# Fitting a minibinder to a Pseudomonas integrase

This site on a Pseudomonas integrase mixes oily helical side chains with charged and polar groups. Covering nonpolar surface is generally favorable, but stripping water from a charge is costly unless a partner replaces it. A binder has to manage both at once.

Target sequence: MYTLSPLPAQEAIASLKGLFKGKGQLLTLAETCIGQRDELMLHDMPRLLERAHVSPLHLLPVQLSRHGSQAGTCFLRWRRVDRSAMGTATWQAQLLAGHTPDALVPTLHRLEQQRLLFNAKISLLHAIAQLAQSTASKLDVAERTYQKRLSAIVSEAQ

Starting minibinder, 65 residues: DEDEEDEVMELLLLALERLESGGVPDPEAFQKFVKAVRKAAGNDGFDDDDDDDDDALAALAAEIQ

A model of the two together, with the target as the first chain:
């Protein structure tokens, strides 16, 4: 069913703010964030990698690549094609290198900005999901403890 | 502690909204902020791009001065 239009960012935030006030809402928030993270990794990440490898960027001795981590999350990371180095320092060295064509410098900068924002969005979605799941677990324990006390009170009154 | 977790969740949600609206003028500073909020929330850092952490904190400290 495609009856809902995409919400403006303000309305989306208001909707998300309501989602963390109870256990069920927190679990829904976690599931939503995991789904959005997976969509980014499956669809947006390959598109950004493709843009980072178009001519003449593919001739540079550095490339943007996917970097897997625990829990099935992937990030974007720069690395040398010869596999001698990786990380932000690799991008910095390439940007500053005299052999890097002047015409590519703005493009390399834009790609780094996109990498940083993509990784930040992945990190945020993961963090929100983890915190929501942890908080839902704590609410569940608190409710079970409360019900245990209420049961004891009723038994003592009888 | 419970107040801190609620504040952290609010910060994470606001950061996500900011990203989705395209209103992040400094992506490097934003990533450092997100990492700091995650650490305050008790999230593990192993599911993140670790090679930027020390460089990010040094760069942020220099910009603040």
């Amino acid at each position: 069913m495609y009856t809902l239009s995409p919400l403006p960012a303000q309305e989306a935030i208001a909707s998300l703010k309501g989602l963390f006030k109870g256990k069920g809402q927190l679990l829904t928030l976690a599931e939503t964030c995991i789904g959005q993270r997976d969509e980014l990794m499956l669809h947006d990440m390959p598109r950004l990698l493709e843009r980072a490898h178009v001519s003449p960027l593919h001739l540079l001795p550095v490339q943007l690549s996917r970097h897997g981590s625990q829990a099935g999350t992937c990030f974007l990371r720069w690395r040398r094609v010869d596999r001698s180095a990786m990380g932000t320092a690799t991008w910095q060295a390439q940007l500053l290198a005299g052999h890097t064509p002047d015409a590519l410098v703005p493009t390399l900068h834009r790609l780094e900005q996109q990498r940083l924002l993509f990784n930040a969005k992945i990190s945020l979605l993961h963090a929100i999901a983890q915190l929501a799941q942890s908080t839902a677990s704590k609410l569940d324990v608190a409710e079970r403890t409360y019900q245990k006390r209420l049961s004891a009170i009723v038994s003592e009154a009888q | 502690d419970e107040d801190e977790e609620d504040e952290v969740m609010e910060l994470l949600l606001l950061a996500l909204e900011r990203l989705e609206s395209g209103g992040v003028p400094d992506p490097e500073a934003f990533q450092k902020f997100v990492k700091a909020v995650r650490k305050a929330a008790g999230n593990d850092g192993f599911d993140d791009d670790d090679d930027d952490d020390d460089d990010a904190l040094a760069a942020l400290a220099a910009e603040i001065q």

All structures and binding effects here are computed rather than measured, and they may be mistaken. Each trial mutates the reference, meaning the best design so far. The first reference is the starting binder, which cannot be placed reliably on the target.

## Trial 1: E5L+D49L

If I introduce E5L+D49L, does predicted binding go down? Yes, it drops, and the reference stays. Leucines replace acids in the binder's first helix and in a loop. Neither design has a dependable placement, so contacts cannot explain the loss.

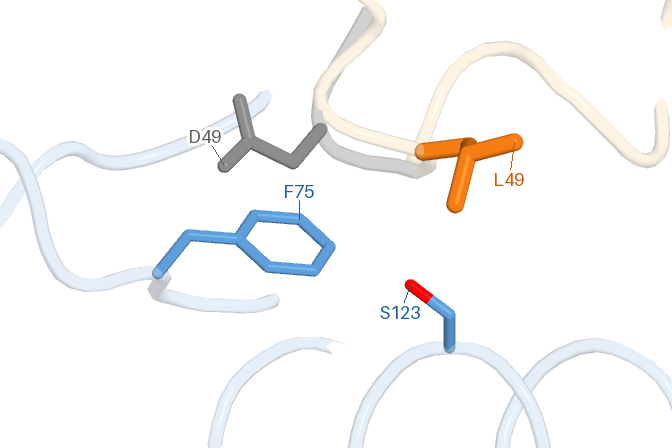
D49L near target Phe75 and Ser123, with the old binder overlaid on the new pose, the old side chain gray, the new one orange and target residues blue. These views use one predicted model apiece and draw its polar contacts as dashes; a bond that most other predictions lack is treated as absent in the text.

## Trial 2: V24T+P27L

Is modelled binding impaired by V24T+P27L? Yes, it is, and both mutations are dropped. Binder loop residue Val24 becomes more polar, while the second helix loses the rigid ring of Pro27. The binding arrangement remains uncertain, leaving the cause unknown.

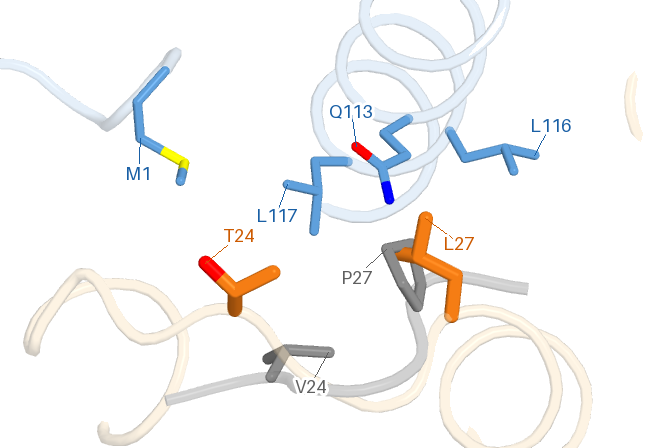
V24T+P27L near target Gln113, Leu116 and Leu117.

## Trial 3: D6M+F46S

Would D6M+F46S hurt the binder's grip? No, it is predicted to improve it, and this variant becomes the reference. A credible pose emerges, with Met6 in the binder's first helix resting on target Leu16, and binder loop residue Ser46 grazing target Gln70. Methionine plausibly suits a leucine neighbor better than aspartate does, but neither mutation is tested separately.

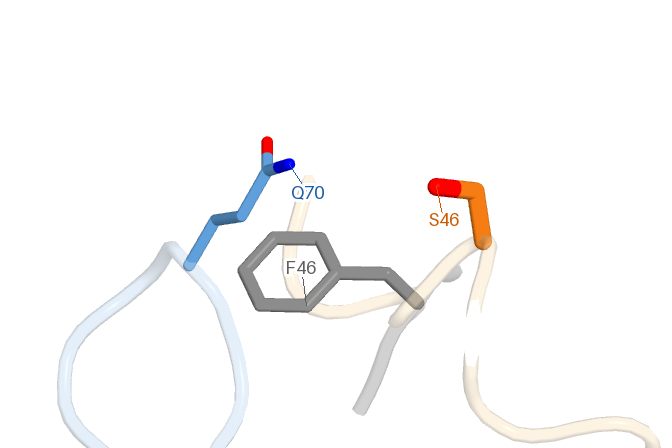
F46S near target Gln70, with the old binder overlaid on the new pose.

## Trial 4: E10K+A56S

So if I add E10K+A56S, does computed binding fall? No, it rises, and both are carried forward. In the binder's first helix, Glu10 skims target Leu16 and Lys17, whereas lysine skims only the leucine. Position 56, in the third helix, has no lasting target contact either way. These marginal contacts do not explain the gain.

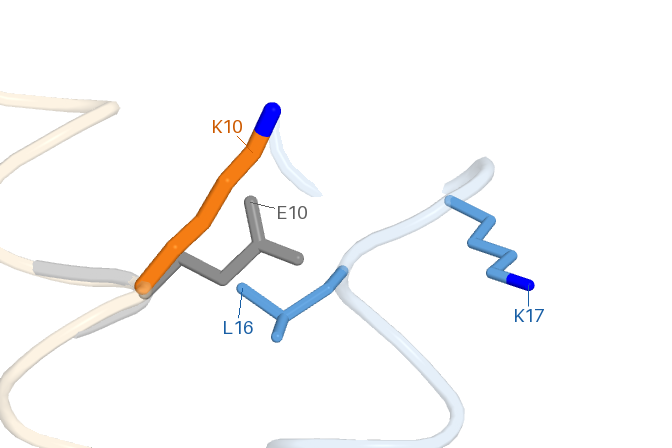
E10K beside target Leu16 and Lys17.

## Trial 5: E20D

Is binding impaired by E20D? No, it is predicted to be preserved, and the reference stands. Glu20 in the binder's first helix only brushes target Pro6 and Ala9, while the shorter aspartate forms a salt bridge with target Lys121. Binder Asp47 also pairs with target Arg115. The cost of shedding water may offset these attractions.

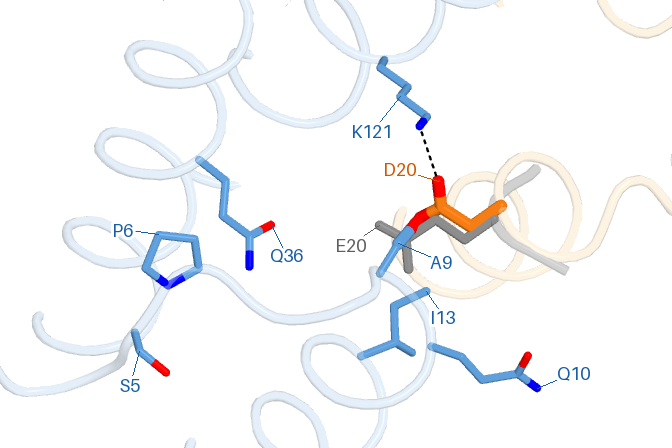
E20D with target Pro6, Ala9 and Lys121.

## Trial 6: L19I

Would L19I loosen the binder's hold? No, predicted binding holds steady, and the reference keeps Leu19. Either isomer at this first-helix position lies against target Leu117, Ala120 and Lys121, suggesting that the spot tolerates a change in branching.

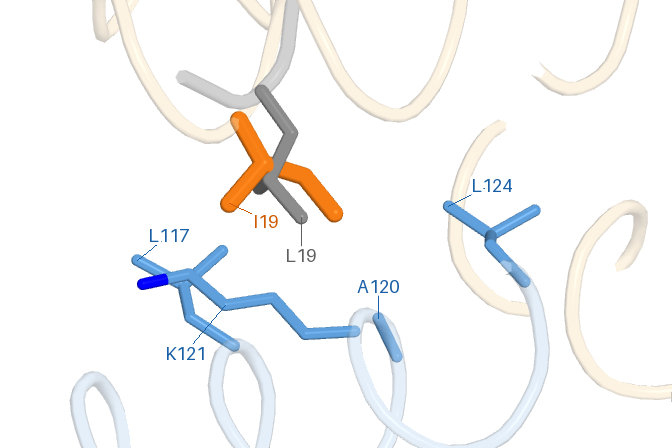
L19I against target Leu117, Ala120, Lys121 and Leu124.

## Trial 7: L14F+L16Y+E20Y

If I introduce L14F+L16Y+E20Y, does predicted binding go down? Yes, it drops sharply, and the set is discarded. In the reference's first helix, Leu14 meets target Ile13, binder Leu16 nestles against target Ala9, Leu124 and Leu125, and binder Glu20 makes only glancing contact. With aromatic rings at these positions, no reliable pose remains. Crowding is a plausible cause, though no single mutation can be blamed.

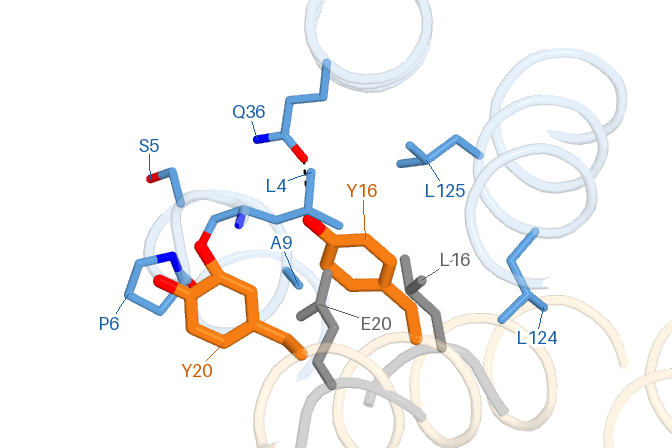
L16Y+E20Y near target Pro6, Ala9, Leu124 and Leu125.

## Trial 8: M9L+R38V

Is modelled binding impaired by M9L+R38V? Not at all; it is enhanced, giving a new reference. In the binder's first helix, Met9 touches target Leu26, Leu131 and Ala132, while leucine settles on Ile128 and Leu131. In its second helix, Arg38 contacts target Phe75 and hydrogen-bonds to Ser123, while valine sits against Ser123 and Ala127.

The binder also moves, bringing its Leu16 and Glu20 against target Lys121, although its Glu5 loses a hydrogen bond to target Ser134. Compact nonpolar side chains may seat the helices better, but their separate contributions are unknown.

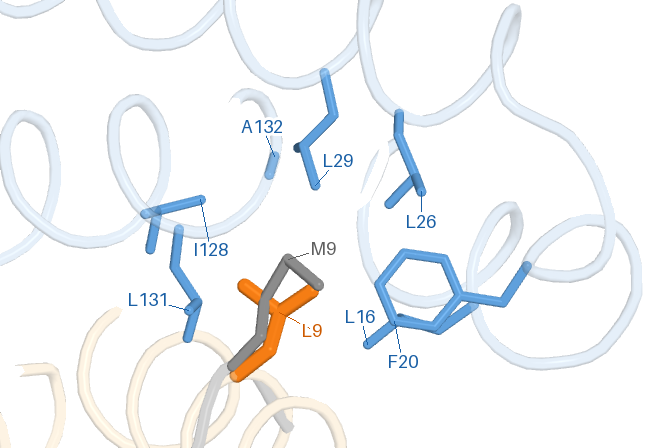
M9L among target Leu26, Ile128, Leu131 and Ala132.

## Trial 9: G45D

Would G45D hurt the binder's grip? No, binding is expected to hold steady, so the reference is unchanged. Binder loop residue Gly45 hardly reaches target Ser69 and Ala71. Aspartate hydrogen-bonds to target Ser69 and Thr73 and leans on Ala71 and His126. Meanwhile, binder Asp50 loses its salt bridge with target Arg77, so the loop may simply be trading interactions.

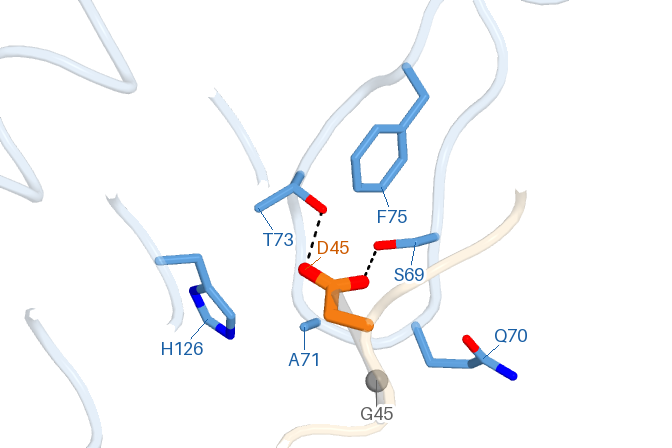
G45D near target Ser69, Ala71, Thr73 and His126.

## Trial 10: E5S+L9Y+G22S

If I make E5S+L9Y+G22S, does computed binding fall? Yes, steeply, and none is kept. In the reference's first helix, Glu5 forms a salt bridge with target Lys138 and a hydrogen bond with Thr135, while binder Leu9 fits against target Ile128 and Leu131. Binder loop residue Gly22 has no persistent contact. The variant cannot be placed with confidence. Lost charge pairing, tyrosine's bulk or reduced loop flexibility could each contribute.

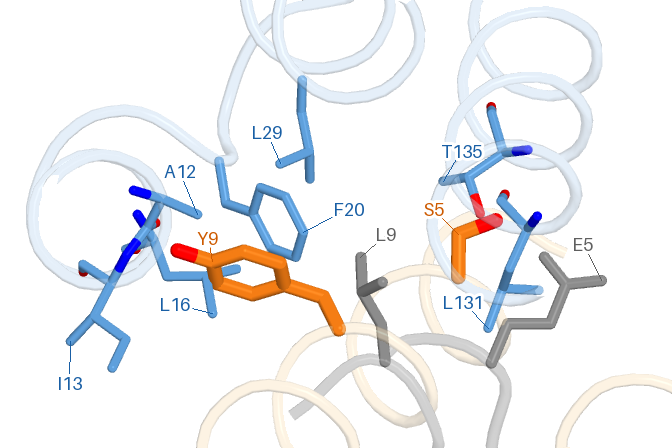
E5S+L9Y near target Leu29, Leu131 and Thr135, with the variant overlaid on the earlier pose.

## Trial 11: L9I

Is predicted binding impaired by L9I? Yes, it is, so Leu9 stays in the binder's first helix. Isoleucine retains target Leu131 but exchanges Ile128 for Ala132. The binder shifts: its Met6 gains target Leu26 and Thr135, but its Leu16, Val34 and Val38 lose target Ile128, Ala120 and Ser123, respectively. Branching next to the backbone, which leucine and methionine lack, may disturb how both helices sit.

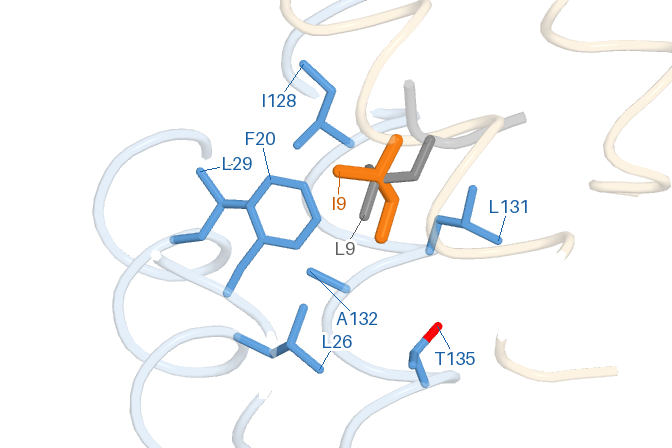
L9I among target Ile128, Leu131 and Ala132.

## Trial 12: Q31S

Would Q31S weaken the binder's hold? No, it is predicted to strengthen it, and Ser31 joins the reference. Both glutamine and serine at this second-helix position rest against target Leu116. The gain belongs to this mutation, yet the contacts do not explain it. A shorter side chain may be easier to accommodate.

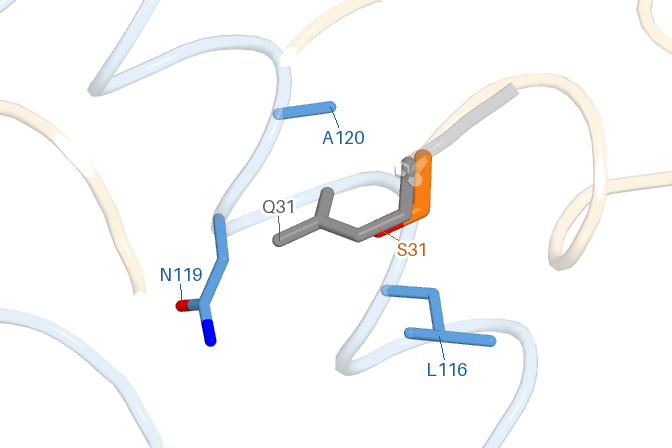
Q31S beside target Leu116, Asn119 and Ala120.

## Trial 13: P27F+D54T

So if I introduce P27F+D54T, does modelled binding go down? Yes, by a wide margin, and the reference stays. Pro27 in the binder's second helix fits against target Gln113, Leu116 and Leu117, whereas phenylalanine loses Leu116. Third-helix position 54 has no stable target contact before or after.

As the pose changes, binder Asn43 gains a hydrogen bond to target His126, but binder Leu12, Leu13 and Val24 lose their packing with target leucines. The large ring may pry the helices away, though an indirect effect of D54T remains possible.

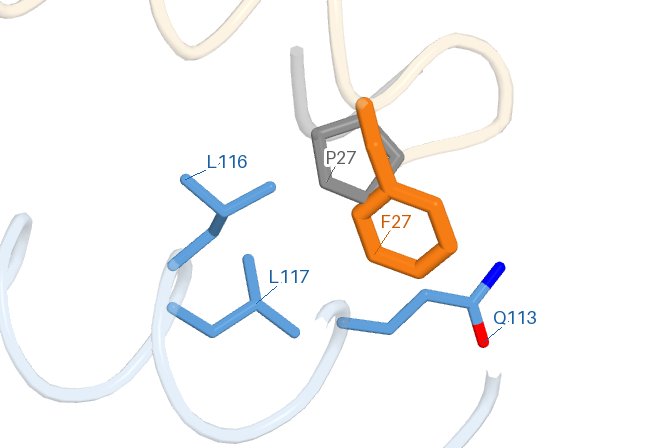
P27F against target Gln113, Leu116 and Leu117.

## Trial 14: E20D+S46Y

Is binding impaired by E20D+S46Y? No, it is preserved in the prediction, and the pair is not adopted. Either acid at binder position 20 pairs with target Lys121. Binder Ser46 touches target His126 and hydrogen-bonds through its backbone to Ser123, while tyrosine merely grazes Phe75 and Ser123. In the shifted pose, binder Asp47 takes over target Phe75 and Arg115 from binder Asp48 and gains target Arg77, perhaps compensating.

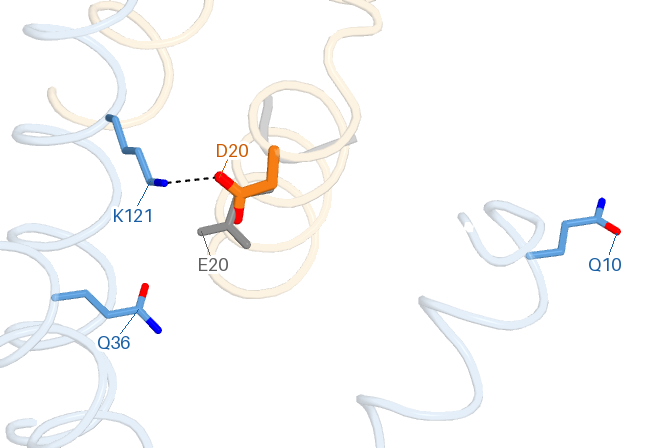
E20D with target Gln10, Gln36 and Lys121.

## Trial 15: S46H

Would S46H hurt the binder's grip? No, computed binding stays about level, and Ser46 remains. Histidine in this loop keeps the contact with target His126, adds Gln70 and Thr73, and replaces the hydrogen bond to Ser123 with one to the backbone of Gln70. This polar patch seems to accept alternative arrangements.

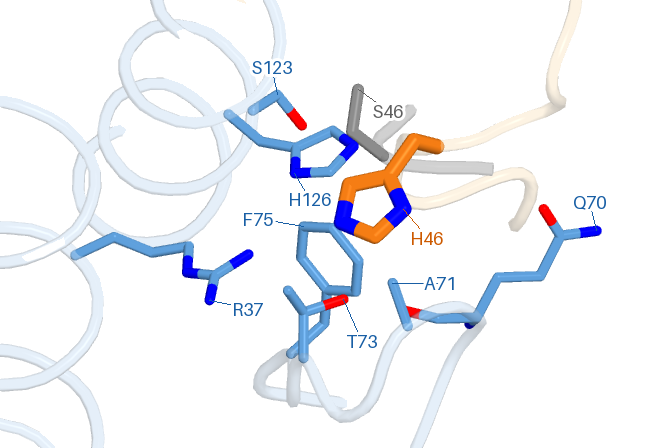
S46H near target Gln70, Thr73, Ser123 and His126.

## Trial 16: E20D+G45D

If I combine E20D+G45D, does predicted binding fall? No, it holds steady, as it does with each alone, and the reference stands. Binder Asp20 keeps glutamate's salt bridge to target Lys121 without its packing, and binder Asp45 turns a faint contact with target Thr73 into a hydrogen bond. The binder shifts, its Asp47 gaining target Arg77 while its Phe30 leaves target Leu124. Gains and losses appear to cancel.

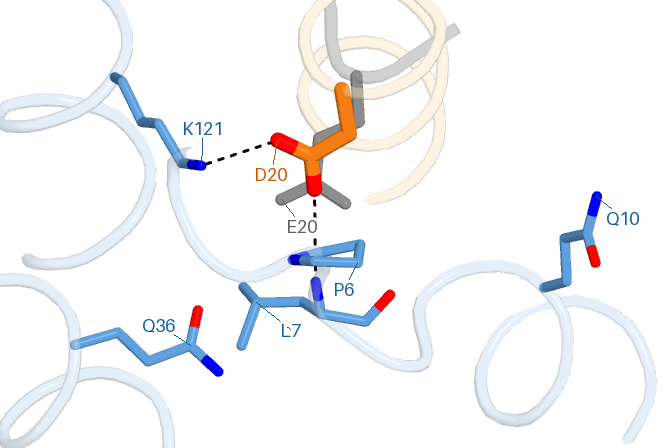
E20D near target Pro6, Gln36 and Lys121.

## Trial 17: P27V+D50N

Is modelled binding impaired by P27V+D50N? No, it is preserved, and neither is carried forward. Valine meets target Gln113, Leu116 and Leu117 just as proline does, consistent with room for a compact side chain. Binder loop residue Asp50 hydrogen-bonds to target Thr88, whereas asparagine finds no steady partner. The pose also moves, drawing binder Phe30 off target Ala120 and Leu124, apparently at little net cost.

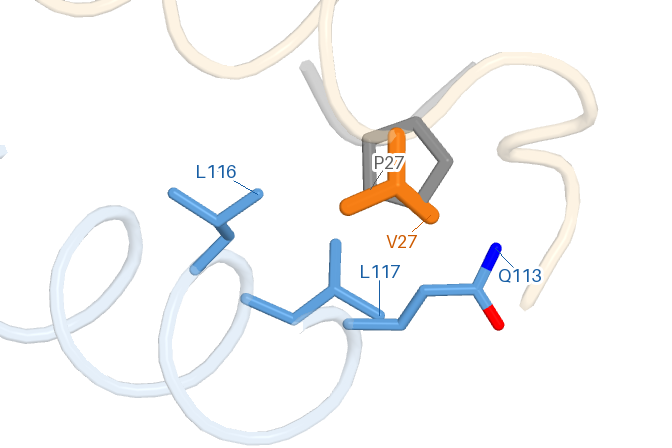
P27V against target Gln113, Leu116 and Leu117.

## Trial 18: E2I+E20D+N43S

Would E2I+E20D+N43S hurt the binder's grip? No, it is predicted to improve it, and all three enter the reference. In the binder's first helix, Ile2 lies against target Lys138, which glutamate only brushes, and binder Asp20 retains the bridge to target Lys121. Binder loop residue Asn43 has no consistent partner, but serine touches target Ala127 and hydrogen-bonds to Gln130. New hydrogen bonds also link binder Glu5 to target Ser134, and the backbone of binder Asp44 to target Gln130.

Since E20D is neutral in earlier trials, E2I or N43S seems the likelier source of the gain, but neither is isolated.

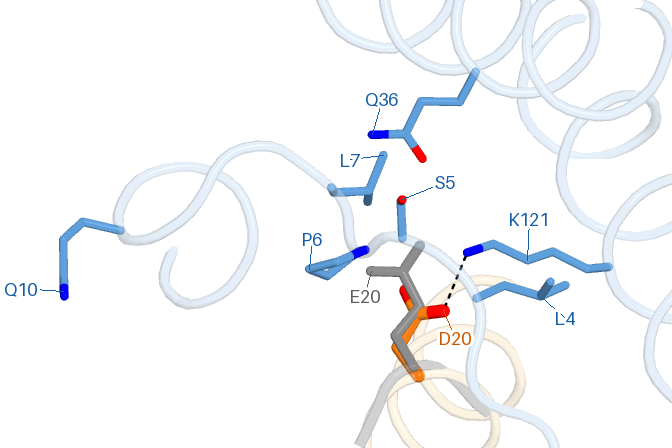
E20D beside target Gln10, Gln36 and Lys121.

## The resulting design

The best design carries E2I+D6M+M9L+E10K+E20D+Q31S+R38V+N43S+F46S+A56S. It is predicted to bind far better than the start, with a confidently modelled interface.

Final sequence: DIDEEMEVLKLLLLALERLDSGGVPDPEAFSKFVKAVVKAAGSDGSDDDDDDDDDSLAALAAEIQ

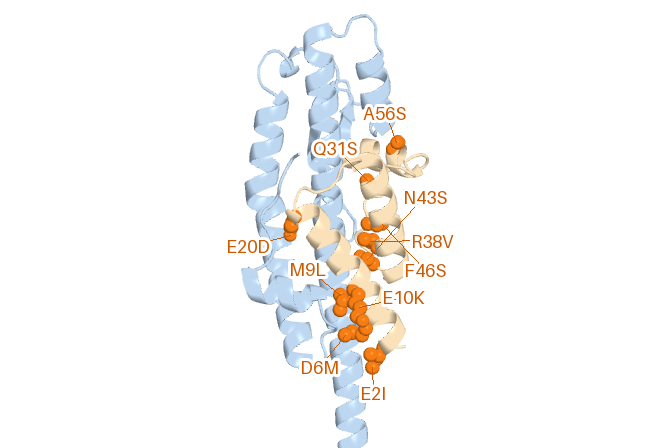
The whole final complex, with the target pale blue, the binder pale orange and side chains that differ from the start as orange spheres.

## What this target wants

The predictions favor an aliphatic face on the binder's first helix. Its Leu9, Leu12, Leu13, Leu16 and Leu19 cover target Leu29, Leu117, Leu124, Leu125, Ile128 and Leu131, while binder Met6 reaches target Phe20. Shape matters locally: position 9 prefers leucine to isoleucine, whereas position 19 accepts either. On the second helix, they favor compact residues, with proline or valine at 27, serine at 31 and valines at 34 and 38, facing target Leu116, Ala120 and Ala127.

Around this core, the favored design matches acids to bases. Binder Glu5 pairs with target Lys138, either acid at binder position 20 with target Lys121, and binder Asp47 through Asp49 with the target's Arg77 and Arg115 patch. Binder Ser43 and Asp44 supply hydrogen bonds to target Gln130.

The predictions argue against aromatic rings at binder positions 9, 16 and 27. Each large loss includes one, though always alongside other mutations. They also give little reason to pursue extra loop contacts at positions 45 and 46, where new interactions tend to displace existing ones.